# A nanobody against a HotDog ACOT-type domain

The target is a HotDog ACOT-type domain-containing protein from Chromatiaceae.

Target sequence: MSDRPTDQPTVQPSDQPSDHPSPIDQPLTASPEKLHAWQLALRVFAAPADTNPYGDIFGGWLLSQADIAAATVAVARAQGRVATVAIQSFQFLAPVQVGDLVDLYARLQASGKRSVTVDVSIWARRASKPGQTREVAQGRLVFVAVDAEGKSRRLPPLADAPIDPLAEPL

Starting nanobody, numbered sequentially along the chain: QVQLVESGGGLVQAGGSLRLSCAASGSTVSTLNVGWYRQAPGKERELVAAILGFSGATYYADSVKGRFTISRDNAKNTVYLQMNSLKPEDTAVYYCAAGFPFSGNLYWGQGTQVTVSS

This is the structural model for those sequences.
Amino acid sequence: MSDRPTDQPTVQPSDQPSDHPSPIDQPLTASPEKLHAWQLALRVFAAPADTNPYGDIFGGWLLSQADIAAATVAVARAQGRVATVAIQSFQFLAPVQVGDLVDLYARLQASGKRSVTVDVSIWARRASKPGQTREVAQGRLVFVAVDAEGKSRRLPPLADAPIDPLAEPL
Amino acid sequence: QVQLVESGGGLVQAGGSLRLSCAASGSTVSTLNVGWYRQAPGKERELVAAILGFSGATYYADSVKGRFTISRDNAKNTVYLQMNSLKPEDTAVYYCAAGFPFSGNLYWGQGTQVTVSS
């Protein structure tokens, strides 16, 4: 569920006529409005099959996928490297089974001076039953922007507070 | 092939502490997602804590937050679960589980019994 209505249409670098997805569509260059909206950040099969007698996917695998999915939004907001600080909350709502197609949605929830908070919403469907999806997990992860040495750094300005990203890049 | 061996279970009085160990072999523990599950008789197993491979981020179930701490010692290739302020409802078989972040391979330990008496 999005916290903000989509309110600005101006897109400068992607005006080129192209049917092919471009690098501009990468989360690193996404507009502030797109970051706050739910984005499909990761789509993955819950595979390979394992020897788990319960038939369920290891919750640690799902947590790892959530970390990766949320990081794509955090990297775009931080315009660079991030490190995961915390899984602030995470709820397992339904089991994920081997062979499920898992969609992981992520959105920017908030930014601090150096930190990025990202929501995730995770959905699964049986590959054999397309169109029957259910939410299997939801969570909130906190990242910190880091430099090449792994030390925390300030986030660049985010233009969604008062103005659009017409400003020059940092 | 990854192998996991749990230890440190036992009988403890309510309010007490135990530390579980999960010694890994066949892979470096720092590259694995490692979790602790527990299963009480007649109940489904639940994930109570996890530490993610590359990021080192930790997860705790609400029922254990503030009481349990997961950590890893890369030199000993071991993951620990420090369990403090134990309650009778923490009584279960505790299983170490691990998998690679980029695959669905899943490895389990044999389990260690934790019994909390009131």

All structures and binding outcomes here come from computed predictions of the interface, not from measurement.

## CDR2 and the other binding loops

In round 1, the binder is altered by Val34Arg in CDR1 and Ser55Thr in CDR2, and its predicted grip on the target loosens. Neither this variant nor the starting design has a reliable pose, so contacts cannot explain the difference. The starting design remains the template, the best design so far, on which the next changes are made.

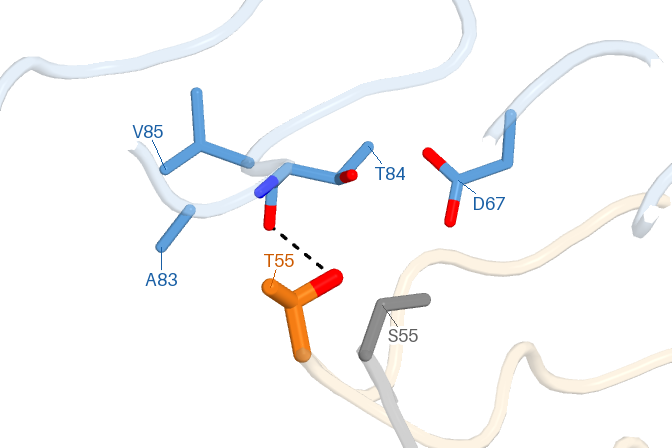
Ser55Thr near target Asp67, Ala83, Thr84 and Val85, with the old side chain gray, the new one orange and target residues blue. Dashes in these pictures mark polar contacts in a single prediction; some don't hold up in repeat predictions, and the text doesn't count them.

Round 2 sets Ala57Asn in CDR2 and Leu106Tyr in CDR3 against the template, and the prediction is worse. Both side chains become larger and more polar, but the binder still finds no dependable placement, and the pair is dropped.

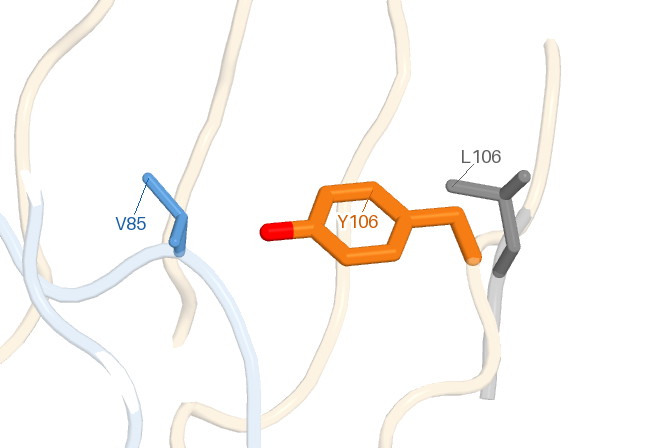
Leu106Tyr near target Val85, with the old binder laid onto the new pose.

Predicted binding after round 3's Thr58Ile and Tyr59Trp, both in CDR2, is stronger. A credible pose now appears. Trp59 rests against target Leu63, Ile87, Phe90 and Phe92 and hydrogen-bonds to the backbone of Phe90, while binder Ile58 only grazes target Ile87. An indole suits such a patch, offering a broad nonpolar face and an NH that can pair with a strand's backbone. The contacts point to Trp59 as the main contributor, though it is not tested alone. Both changes enter the template.

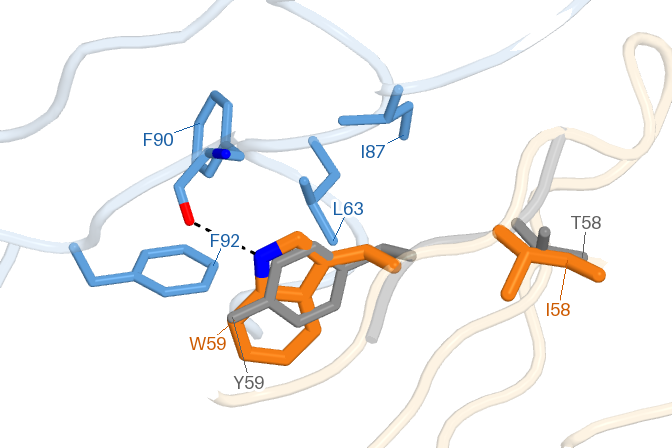
Tyr59Trp and Thr58Ile with target Leu63, Ile87, Phe90 and Phe92.

Round 4 tests Leu52Ala in CDR2 with Gly104Ala in CDR3, and the computed verdict is a large loss. In the template, Leu52 lies against target Leu63, Ser64 and Asp67, and Gly104 brushes target Pro48 and Ala49. The variant has no convincing pose. Alanine may leave a gap against the helix at 52, or restrict the loop at 104, and the pair is discarded.

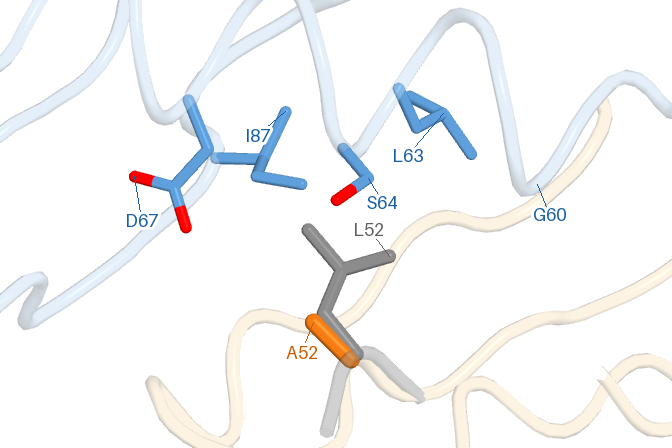
Leu52Ala laid onto the earlier pose, among target Gly60, Leu63, Ser64, Asp67 and Ile87.

## The helix face from Gly60 to Ile68

Round 5's Asn33Asp, in CDR1, counts as a heavy loser for predicted binding. Binder Asn33 hydrogen-bonds to the backbone of target Gly60, and with aspartate the pose becomes uncertain. The two side chains are almost the same size, but aspartate is charged and has no NH to donate. The site probably needs the neutral amide, and Asn33 stays.

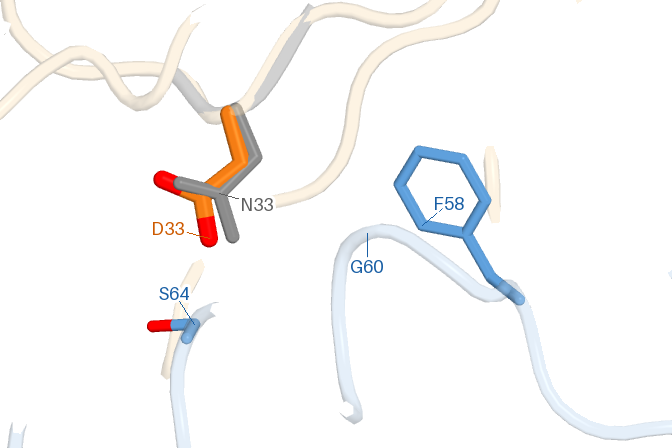
Asn33Asp laid onto the earlier pose, beside target Phe58, Gly60 and Ser64.

In round 6, the binder takes Gly35Val in CDR1 and Pro101Phe in CDR3, and its modelled grip stays about as it was. Val35 packs against target Phe58, which glycine hardly reached. Phe101 keeps proline's backbone hydrogen bond to target Gln65 and adds packing on Ile68. The extra contact brings no clear benefit, for reasons the structure does not reveal, and the template is unchanged.

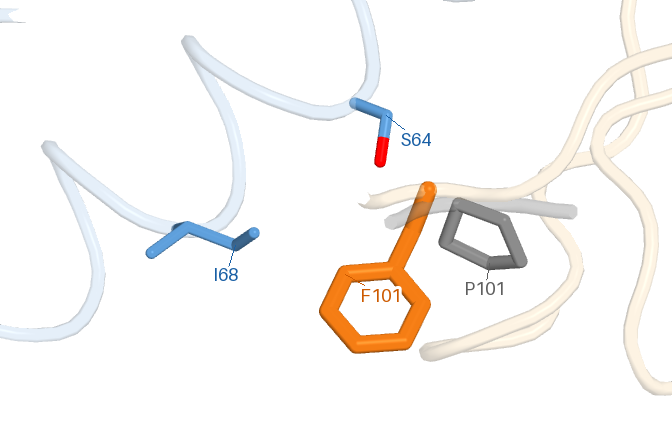
Pro101Phe beside target Ser64 and Ile68.

Round 7 compares Leu52Ile in CDR2 and Phe100Gly in CDR3 with the template, and the prediction is better. Ile52 still covers target Leu63 and Ser64, although it lacks leucine's contact with Asp67 in this model. Phe100 had no consistent partner, whereas Gly100 lightly touches target Trp61. Removing an idle ring may let the loop settle more easily, but the two effects cannot be separated. Both changes are carried forward.

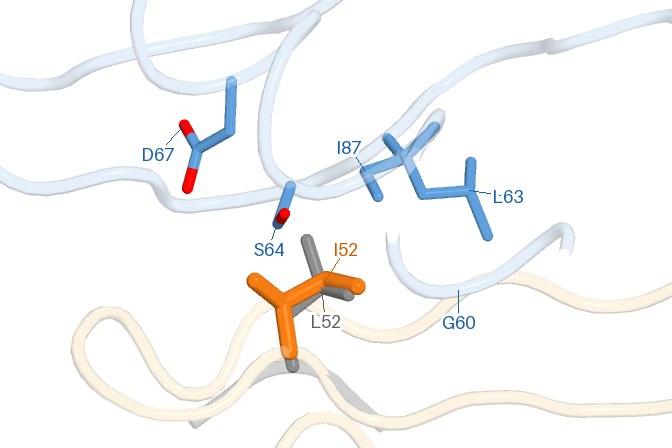
Leu52Ile among target Gly60, Leu63, Ser64, Asp67 and Ile87.

Modelled binding after round 8's Gly99Leu, in CDR3, is much weaker. Gly99 just reaches target Phe58, and with leucine no trustworthy pose remains. There may be no room for a large side chain, or the loop may need a backbone shape that glycine adopts readily. Gly99 is retained.

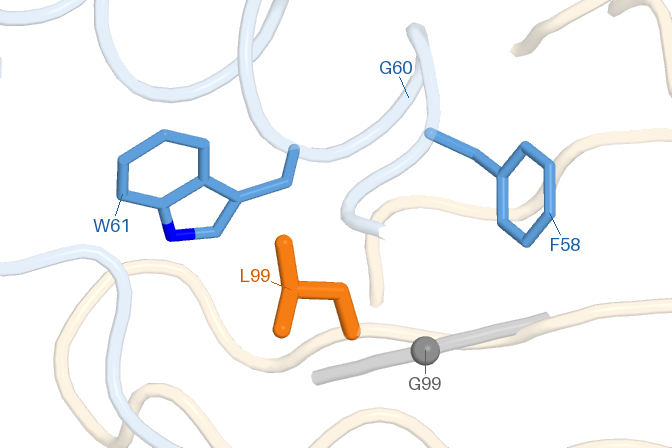
Gly99Leu near target Phe58, Gly60 and Trp61.

Round 9 tries Asn33Gln with Ile52Ser, and the predicted verdict is a severe loss. In the current template, Asn33 sits against target Gly60 and hydrogen-bonds to Ser64, while Ile52 covers Leu63 and Ser64. The variant cannot be placed with confidence. Glutamine may carry the amide too far, and serine, like alanine earlier, gives up nonpolar bulk at 52. Either could be responsible, and neither is kept.

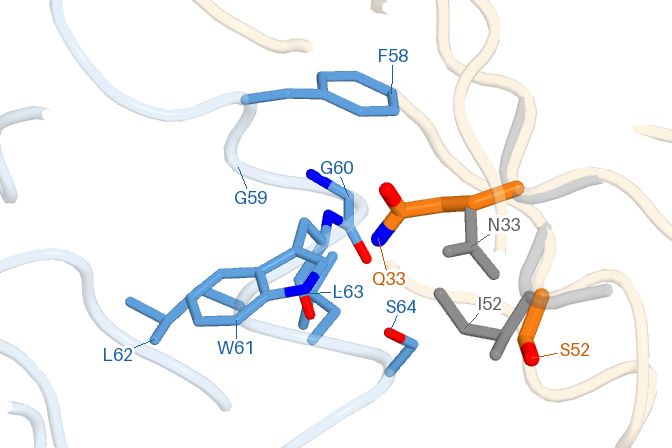
Asn33Gln and Ile52Ser laid onto the earlier pose, along target Phe58 to Ser64.

Round 10's pairing of Asn33His with Phe102Leu in CDR3 rates as a heavy loser for computed binding. His33 packs on target Ser64 but gives up asparagine's hydrogen bond to it and the contact with Gly60. Leu102 loses phenylalanine's light touch on target Trp61. The pose shifts: binder Tyr37 moves its hydrogen bond from the backbone of target Gly59 to that of Gly60, and Ile52 reaches target Ile87. The ring at 33 may fit poorly against the helix, though the change at 102 could matter as much. The template stands.

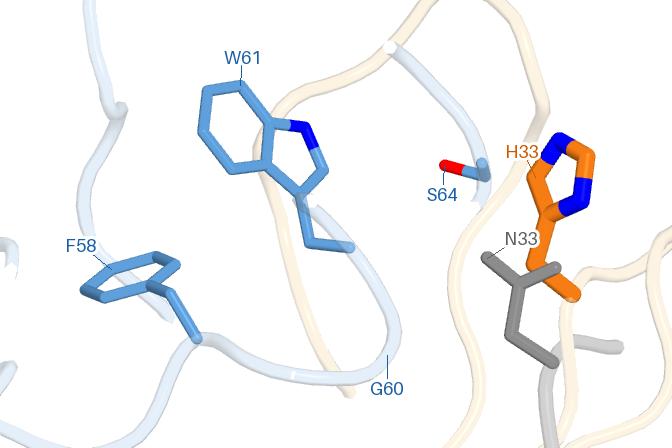
Asn33His beside target Phe58, Gly60, Trp61 and Ser64.

## The rim of CDR3

In round 11, the binder is altered by Phe102Gly alone, and its expected grip loosens greatly. Phe102 makes only glancing contact with target Trp61, yet without it the pose is no longer reliable. So small a contact hardly explains the loss. The ring may help to shape CDR3, which would also fit the result with leucine. Phe102 stays.

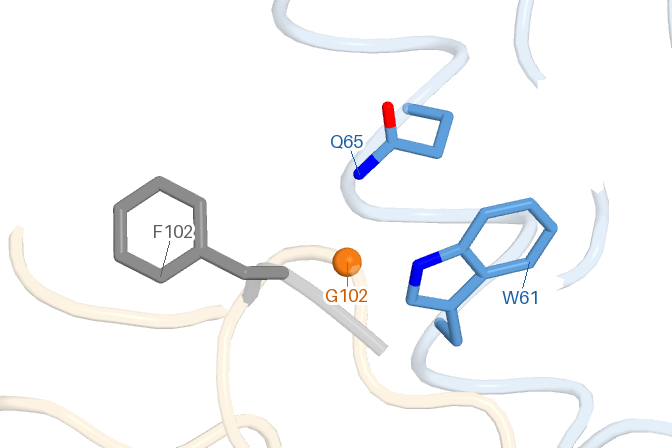
Phe102Gly laid onto the earlier pose, near target Trp61 and Gln65.

Round 12 sets Tyr107His, also in CDR3, against the template, and the prediction is far worse. Tyr107 has no persistent contact with the target, and histidine adds only a faint one with target Asp50. The contacts leave this result unexplained, though tyrosine could be supporting the binder's own loop. The change is dropped.

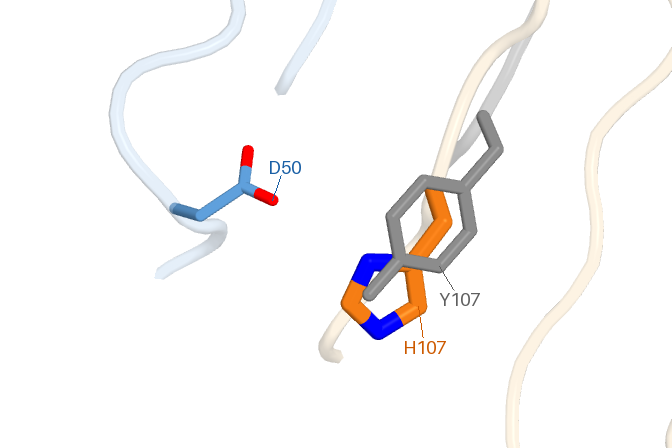
Tyr107His near target Asp50.

## The strand at Thr84 to Phe92

Computed binding after round 13's Ile58Met and Trp59Leu is much weaker. The binder's pose turns doubtful, and with it the light contact of Ile58 with target Ile87 and the packing of Trp59 on target Leu63, Ile87, Phe90 and Phe92. Leucine is nonpolar too, but covers less surface and has no side-chain hydrogen-bond donor. That is the likelier cause, although methionine may contribute. Neither change is adopted.

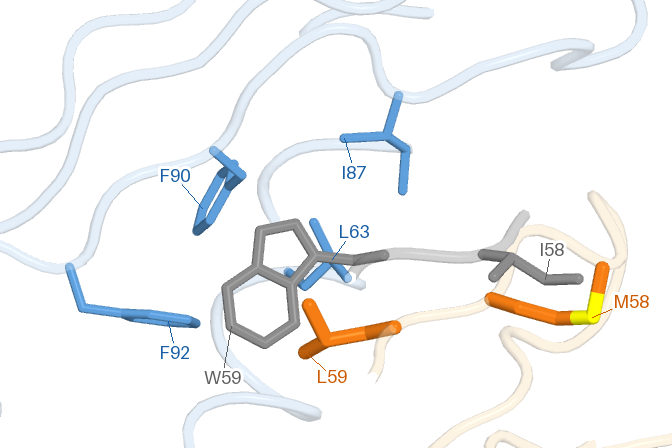
Trp59Leu and Ile58Met with target Leu63, Ile87, Phe90 and Phe92.

Round 14 tests Ala57Ser with Ile58Leu, and the modelled verdict is a large loss. In the template, Ala57 fits against target Thr84 and Ile87, with Ile58 skimming Ile87. The variant has no secure pose. A hydroxyl may be unwelcome where a methyl group packs, or losing isoleucine's branching near the backbone may disturb CDR2. Both changes are set aside.

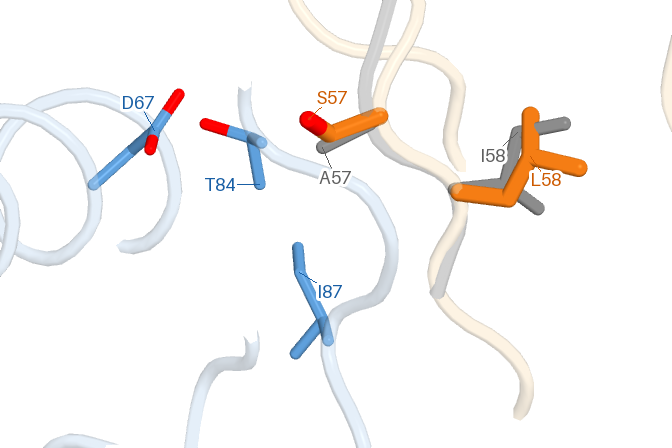
Ala57Ser and Ile58Leu laid onto the earlier pose, near target Asp67, Thr84 and Ile87.

## Around Phe58, Trp61 and Ser64

Round 15's Pro101Ser counts as a winner for predicted binding. Ser101 keeps the backbone hydrogen bond to target Gln65, makes another to Trp61, and uses its hydroxyl to bond with Ser64. Neighbouring binder Phe102 now packs on target Ile68. Serine frees the backbone from proline's ring, but so did phenylalanine in round 6, alongside Gly35Val, with no clear gain. The benefit therefore probably depends on a small polar side chain as well. Ser101 joins the template.

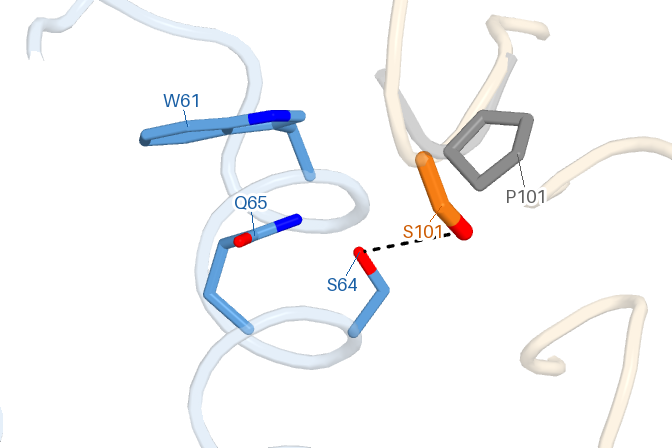
Pro101Ser with target Trp61, Ser64 and Gln65.

In round 16, the binder takes Gly99Trp and Leu106Arg, and its predicted grip loosens sharply. Where glycine only brushed target Phe58, Trp99 packs on Gly60 and Trp61 and hydrogen-bonds to the Gly60 backbone. Arg106 keeps leucine's contact with target Phe58 but exchanges Asn52 for Ala49. Elsewhere, binder Asn33 leaves target Gly60, Ser101 loses its bond to Trp61, and Tyr37 again switches from target Gly59 to Gly60. Bulk at 99 seems to displace better contacts, in keeping with round 8, though arginine may share the blame. Neither is kept.

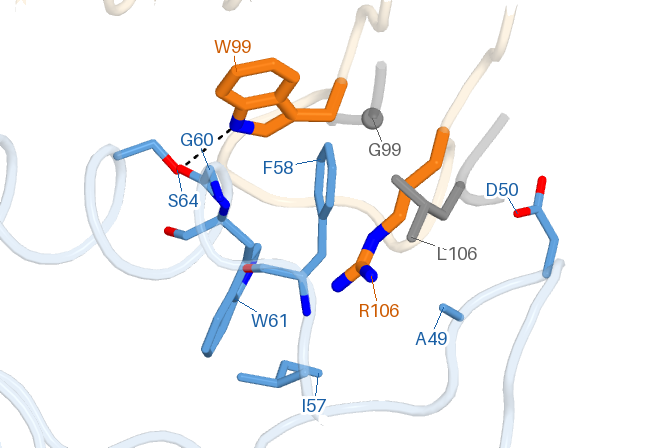
Leu106Arg and Gly99Trp near target Ala49, Asp50, Phe58, Gly60 and Trp61.

Round 17 compares Val34Ile, in CDR1, with the template, and the prediction is far worse. The slight contact of Val34 with target Phe58 disappears, as does the hydrogen bond from binder Ser101 to target Ser64. One extra carbon may be enough to nudge the adjoining loops out of position. Val34 stays.

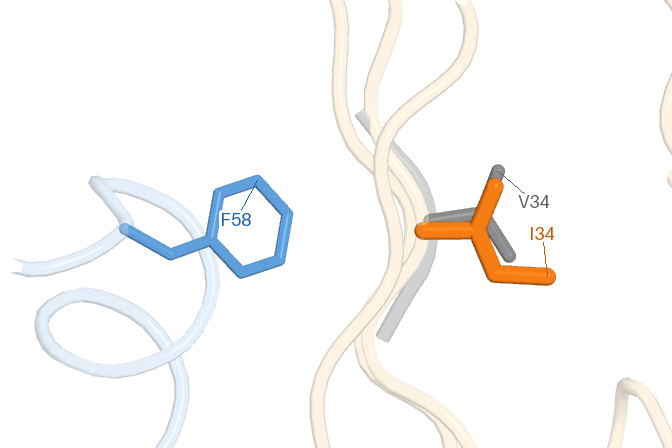
Val34Ile near target Phe58.

## What the target asks of a binder

The best design is the template from round 15, carrying Leu52Ile, Thr58Ile, Tyr59Trp, Phe100Gly and Pro101Ser. It has a confidently modelled interface and is predicted to bind far better than the starting design.

Final sequence: QVQLVESGGGLVQAGGSLRLSCAASGSTVSTLNVGWYRQAPGKERELVAAIIGFSGAIWYADSVKGRFTISRDNAKNTVYLQMNSLKPEDTAVYYCAAGGSFSGNLYWGQGTQVTVSS

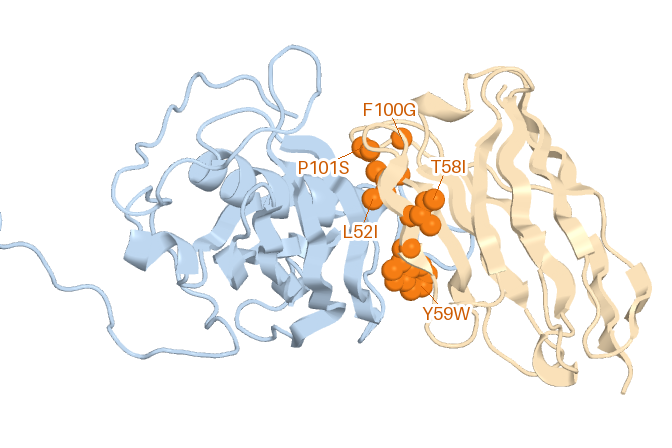
The final complex, with the target pale blue, the binder pale orange and the side chains that differ from the start as orange spheres.

The predictions favor a large aromatic with a hydrogen-bond donor, Trp59, on the target patch of Leu63, Ile87, Phe90 and Phe92. Beside it they favor a small Ala57 against target Thr84 and Ile87, and branched nonpolar side chains at binder positions 52 and 58, although these were varied only in pairs.

Along the target helix, they favor compact, neutral polar residues: Asn33 at Gly60, and Ser101 bonding to Trp61, Ser64 and Gln65. Binder Phe54 and Phe102 cover target Ile68, and binder Ser55 hydrogen-bonds to Asp67.

Target Phe58 is enclosed by binder Tyr37, Ala97 and Leu106. The framework, which was never varied, also contributes Arg45 on target Tyr54, Leu47 on target Gly59 and Phe92, and a hydrogen bond from Asp62 to target Gln91.

The predictions disfavor charge or extra size at binder position 33, larger side chains at 34 and 99, and small ones at 52. They also warn against replacing Phe102 or Tyr107 because their contacts look sparse. On this target, added contact is expected to help only when it leaves the existing packing and hydrogen bonds in place.